# Substitutions in a minibinder against a RusA family endodeoxyribonuclease

The target is a RusA family crossover junction endodeoxyribonuclease from Lactobacillales.

Target sequence: MKFVIDIEPKPQARHRSTIKNGRISTYEDKEMKFWKKNLAYLINAQKPECWANCALKMVITFFIRPPQYISKVKKNQEALEAESMLVMVKPDLDNYEKALMDAINGICYYDDGQVAKKSARKIYSNNPRIEFEISKI

Starting binder: GLQELLDDLAAVRRLIAFTGRPIRRLEADIANPRVPGDTRAAARDLRAEGVYDYPEDEREARELERQIAEVRAQ

Predicted complex (target, then binder):
């Protein structure tokens, strides 16, 4: 299955400094949950298969909106349009992967442990999105 | 000053990207009869979970950009 999802990639939040009285009540936590639900909504609208009891391979590209110090430089425009500029700064790639894999649990697979093989990259693009392929091994 | 404006712009842009745009897409899907009925029902349920008042966030971002350009021109 191949997906092109028109959503701005969002990294999983990693800090817990806002946990109070055993609950998570930060704006960032609510924003993260809502984003994951919107990603799930967009994927479900494409009528995915949910695969059980098999090993899976994923190939993922995160298309990140460039910051202004990159996007406002004329010499960068060819690379941005070609989507050939790798992202070499935080947030880390594994945080983007975790957010995606959590959001598609119960949609593409029942357990993310089924993903036995995975590759991912993050690149700058003037058209932010997530593209991924998931296939049976 | 300038740093406060830059911080405000970054916050508005994050809100637009991660909440505002998704909500506008849900509203468009709800209103579009070409979207299947089960998909529109899911969109309505999810829209009800969104706590976001966005009537002028895009305009606010453009105004902050204008103010930043003005400060930098001084």

All structures and binding effects here are model predictions, and experiments might show otherwise.

## 1. Positions 14 and 29

The binder's first helix takes tryptophan in place of Arg14 and valine in place of Asp29. Predicted affinity decreases sharply. Arg14 forms a salt bridge with target Glu31, and Asp29 hydrogen-bonds to target Tyr41. Neither nonpolar replacement can reproduce its predecessor's bond, and the variant cannot be placed reliably.

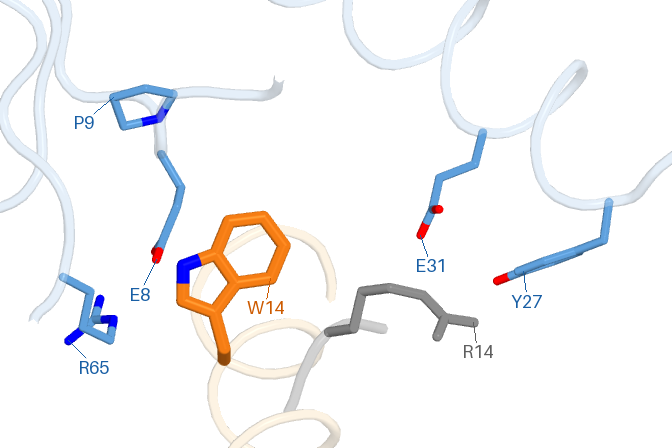
Tryptophan in place of Arg14, overlaid on the earlier pose near target Tyr27 and Glu31, with the old side chain gray, the new orange and target residues blue. Here and below, any dashes link polar atoms that lie close in one sampled model; some don't hold up in repeat predictions, and the text doesn't count them.

## 2. Position 50

With leucine in place of Gly50, in the second helix, the modelled interface improves. Glycine only grazes target Phe34, whereas leucine rests against the ring, probably burying more nonpolar surface. Binder Ala11, Leu15 and Phe18 gain contacts with target Ile24, Tyr27 and Phe34 respectively, although Phe18 leaves target Lys10. This variant becomes the running best.

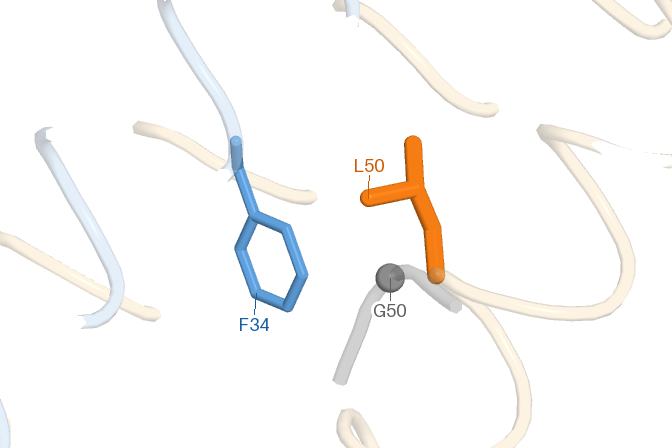
Leucine in place of Gly50, with target Phe34.

## 3. Positions 8 and 53

Glutamate in place of Asp8 and histidine in place of Asp53 are together favored by the calculation. Asp8 touches target Arg23; the longer glutamate forms a salt bridge with it, hydrogen-bonds to target Asn21 and reaches target Ile24. Binder Glu4 also bonds to Asn21. Position 53 touches target Phe34 before and after, though histidine may suit the ring better than a carboxylate. Their shares are unresolved, and both are carried forward.

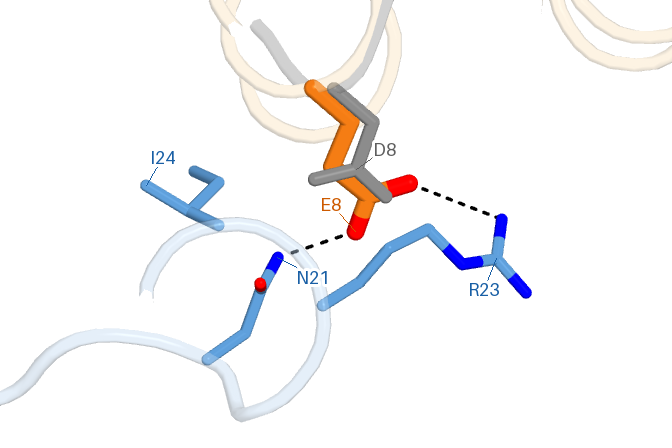
Glutamate in place of Asp8, with target Asn21, Arg23 and Ile24.

## 4. Positions 25 and 64

Asparagine in place of Arg25, with tyrosine in place of Leu64, leaves predicted affinity about the same. Arg25's salt bridge and backbone hydrogen bond to target Asp6 disappear, as does its contact with target Leu42. Tyrosine hydrogen-bonds to target Tyr27, which leucine only brushes. Loss and gain may cancel, and the running best stands.

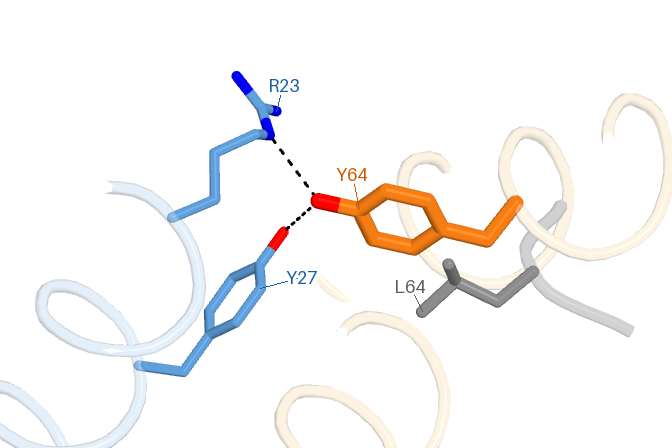
Tyrosine in place of Leu64, with target Arg23 and Tyr27.

## 5. Positions 25 and 60

This round puts histidine in place of Arg25 and aspartate in place of Glu60. The modelled interface is essentially unchanged, and neither is kept. Histidine retains target Leu42 but loses Asp6, while aspartate preserves the hydrogen bond to target Tyr27. The bonds to Asp6 appear dispensable.

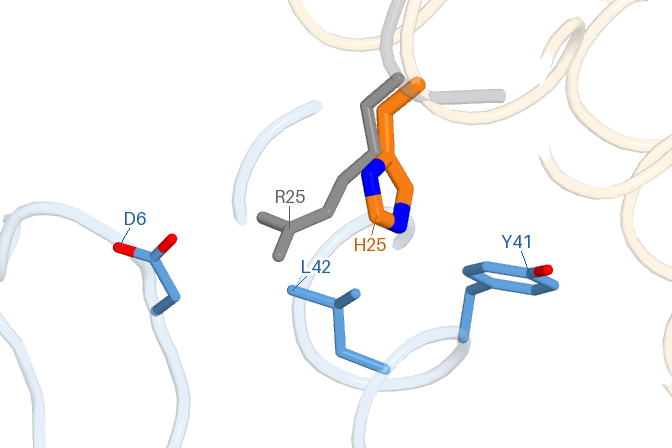
Histidine in place of Arg25, with target Asp6, Tyr41 and Leu42.

## 6. Positions 12 and 50

Tyrosine in place of Val12 and serine in place of Leu50 are strongly disfavored by the calculation. Tyrosine gives up valine's contact with target Tyr27, and binder Glu4 and Glu8 release target Asn21. Serine still touches target Phe34 but offers less nonpolar surface. Either substitution could be responsible.

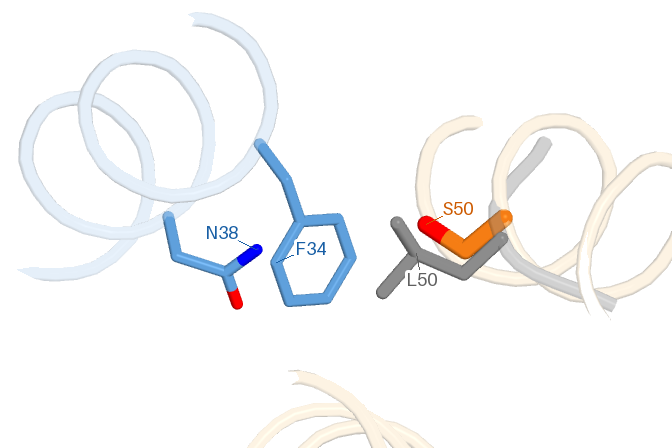
Serine in place of Leu50, with target Phe34 and Asn38.

## 7. Position 43

With valine in place of Ala43, predicted affinity decreases steeply. Both residues touch target Tyr41, but binder Thr39, a helical turn away, loses target Tyr41 and Ala45. The branched side chain probably holds the second helix away from a surface that alanine fits closely.

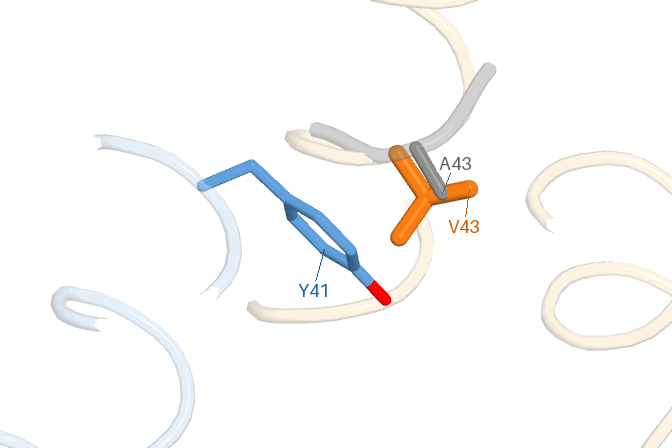
Valine in place of Ala43, with target Tyr41.

## 8. Position 12

Leucine in place of Val12 makes little difference to predicted affinity and is not adopted. Both lie against target Tyr27, suggesting that either aliphatic side chain serves.

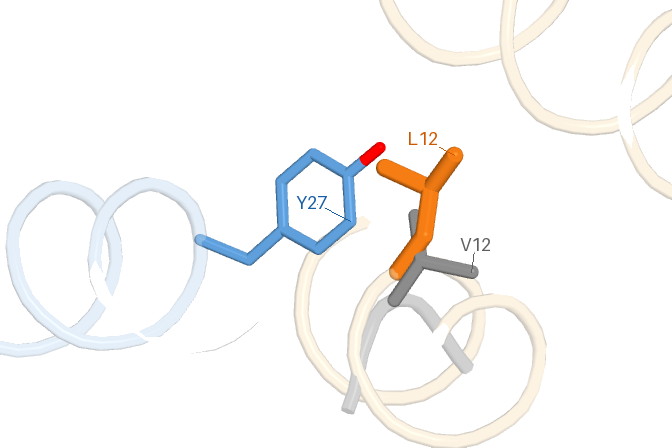
Leucine in place of Val12, with target Tyr27.

## 9. Positions 38 and 43

The second helix receives alanine in place of Asp38 and isoleucine in place of Ala43. The modelled interface deteriorates severely, leaving the binder's position uncertain. Alanine cannot make Asp38's salt bridge with target Lys47, and isoleucine adds bulk beside target Tyr41. Given round 7, crowding alone might suffice.

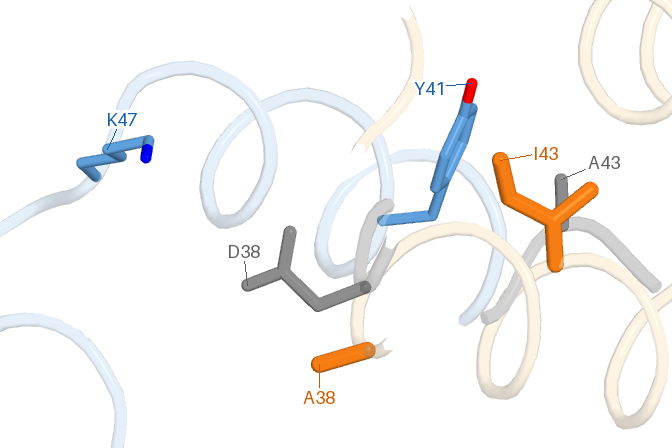
Alanine in place of Asp38 and isoleucine in place of Ala43, with target Tyr41 and Lys47.

## 10. Position 43

The calculation heavily disfavors aspartate in place of Ala43. No dependable complex emerges. Like valine and isoleucine, aspartate is probably too large for the space against target Tyr41, and burying its charge may add a further cost.

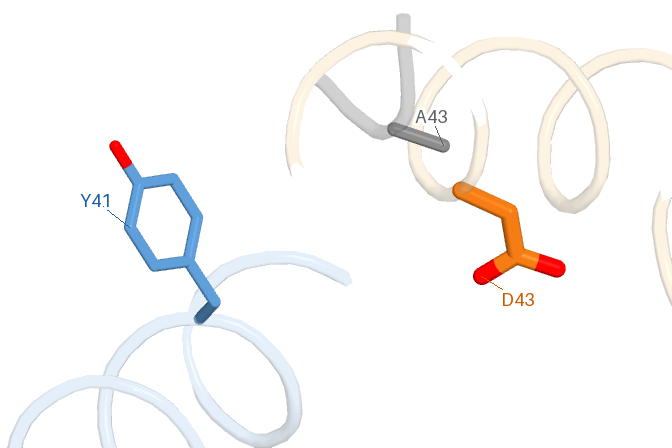
Aspartate in place of Ala43, with target Tyr41.

## 11. Position 49

Glycine in place of Glu49 brings a large decrease in predicted affinity. In the running best, Glu49 forms salt bridges with target Lys33 and Lys37. Glycine removes that charge and may also loosen the helix; the variant has no trustworthy binding geometry.

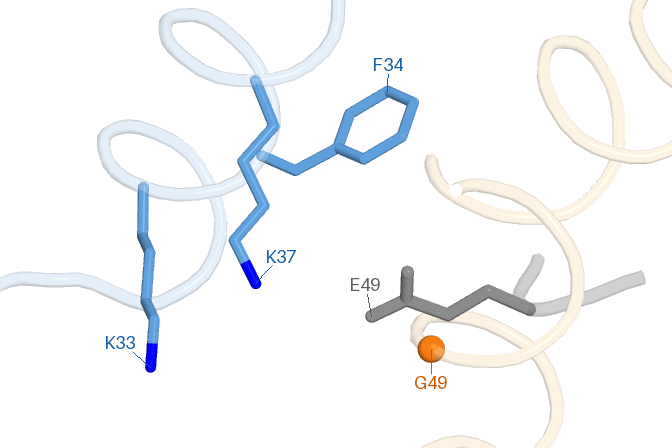
Glycine in place of Glu49, with target Lys33, Phe34 and Lys37.

## 12. Position 8

Given arginine in place of Glu8, the modelled interface deteriorates. Contact with target Ile24 survives, but the hydrogen bond to target Asn21 is lost, and a positive charge now faces target Arg23. Repulsion plausibly contributes, even though binder Glu60 picks up a salt bridge to Arg23.

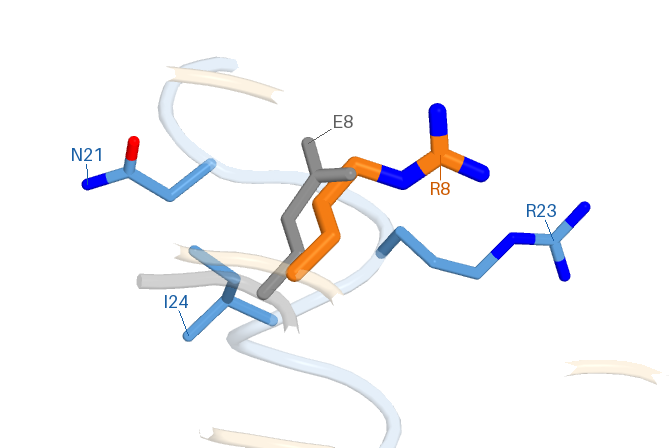
Arginine in place of Glu8, with target Asn21, Arg23 and Ile24.

## 13. Positions 12 and 18

The first helix takes threonine in place of Val12 and glutamine in place of Phe18. Predicted affinity decreases greatly. Threonine loses target Tyr27, while glutamine keeps target Glu31 but loses Phe34 and Trp35. Both polar replacements abandon aromatic partners, so the cost cannot be assigned to one.

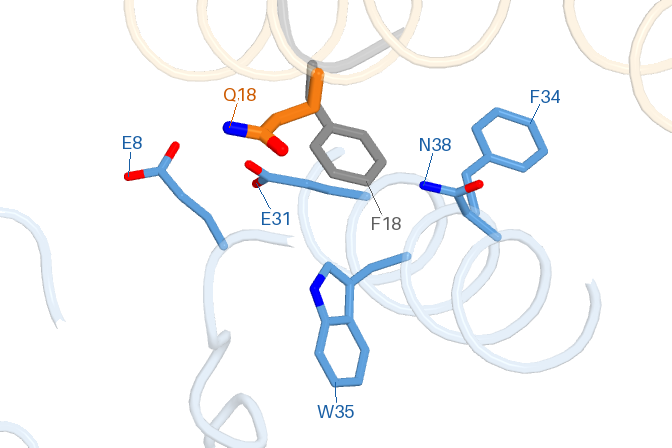
Glutamine in place of Phe18, with target Glu31, Phe34 and Trp35.

## 14. Positions 7 and 49

Tyrosine in place of Asp7, combined with glycine in place of Glu49, is strongly disfavored by the calculation. The variant's placement is unreliable. Asp7 only skims target Ile24, and since removing Glu49's side chain does similar damage alone, tyrosine's own effect remains unknown.

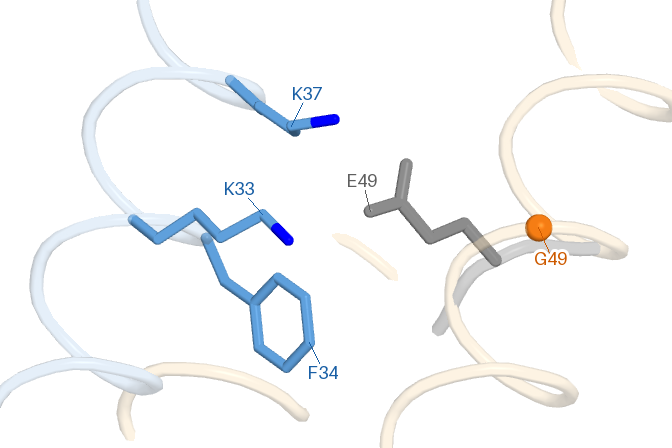
Glycine in place of Glu49, overlaid on the earlier pose near target Lys33, Phe34 and Lys37.

## 15. Position 60

Predicted affinity holds roughly steady with glutamine in place of Glu60, and the running best stays. Glutamine loses the hydrogen bond to target Tyr27 and makes only glancing contact, so that bond seems to contribute little.

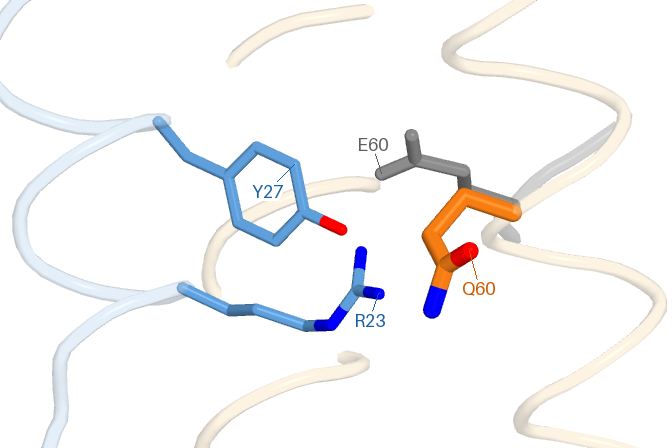
Glutamine in place of Glu60, with target Arg23 and Tyr27.

## 16. Positions 22 and 71

The binder takes isoleucine in place of Pro22 and alanine in place of Val71. The modelled interface improves greatly. Proline touches target Asn38; isoleucine also reaches target Phe34 and restores a backbone amide hydrogen, which may steady the first helix. Position 71 has no lasting target contact in either form. Isoleucine is thus the likelier cause, though it is not tested alone. Both enter the running best.

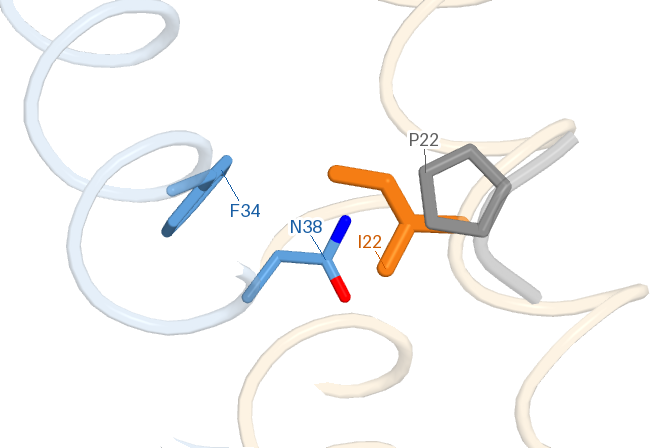
Isoleucine in place of Pro22, with target Phe34 and Asn38.

## 17. Positions 4 and 49

With arginine in place of Glu4 and lysine in place of Glu49, predicted affinity decreases drastically. Glu4 hydrogen-bonds to target Asn21, and Glu49 pairs with target Lys37. No reliable arrangement is found for the variant. Lys49 would probably repel the target's lysines, but Arg4 may contribute too.

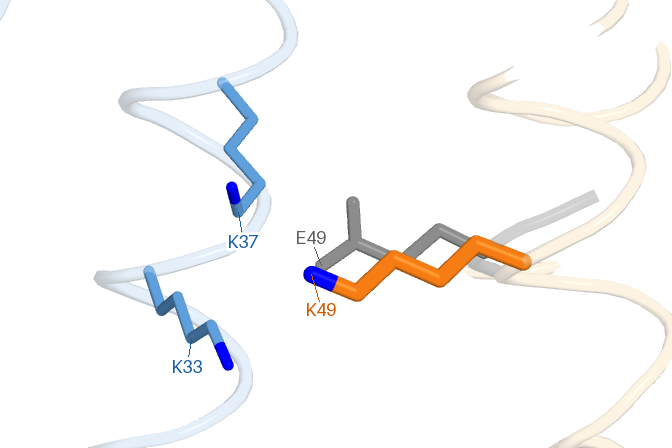
Lysine in place of Glu49, overlaid on the earlier pose near target Lys33 and Lys37.

## 18. Position 64

The calculation is largely indifferent to arginine in place of Leu64, which is not retained. Leucine scarcely meets target Tyr27, whereas arginine lies against the like-charged target Arg23. A new salt bridge between binder Glu56 and target Lys30 may offset any repulsion.

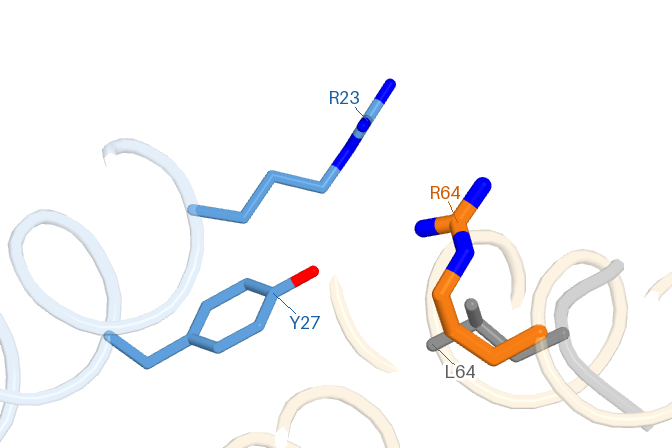
Arginine in place of Leu64, with target Arg23 and Tyr27.

## The final design and what the target wants

The best design comes from round 16 and carries Glu8, Ile22, Leu50, His53 and Ala71. The calculation favors it strongly over the start and models its interface confidently.

Final binder: GLQELLDELAAVRRLIAFTGRIIRRLEADIANPRVPGDTRAAARDLRAELVYHYPEDEREARELERQIAEARAQ

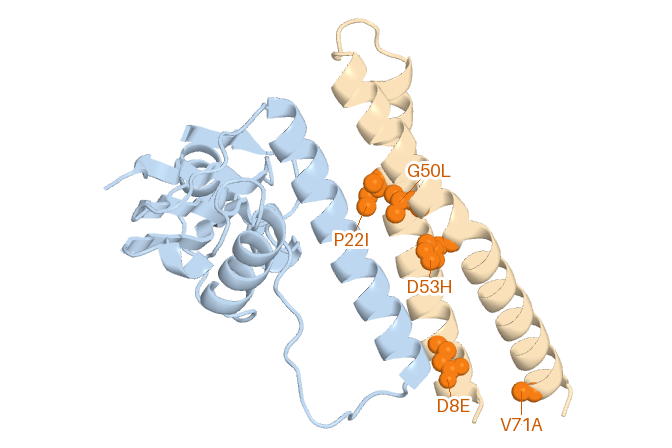
The final complex, with the target pale blue, the binder pale orange and side chains that differ from the start as orange spheres.

The predictions favor nonpolar side chains around target Phe34, supplied by binder Leu15, Phe18, Ile22 and Leu50; only Leu50's benefit is isolated. Against target Tyr27, valine or leucine serves at binder position 12. Target Tyr41, surrounded by binder Leu26, Thr39, Ala42, Ala43 and Leu46, appears to need a close fit, with alanine at 43.

Glutamate is favored at binder position 49, facing target Lys33 and Lys37, and at position 8, facing target Arg23. Binder Arg14, Asp29 and Asp38 are sensible to keep, although each is changed only alongside another substitution. Positions 25, 60 and 64 tolerate the replacements tried.

The calculation argues against larger residues at binder position 43, glycine at 49 and positive charge at 8. On the weaker evidence of paired substitutions, it also disfavors lysine at 49 and polar residues at 12, 18 and 50.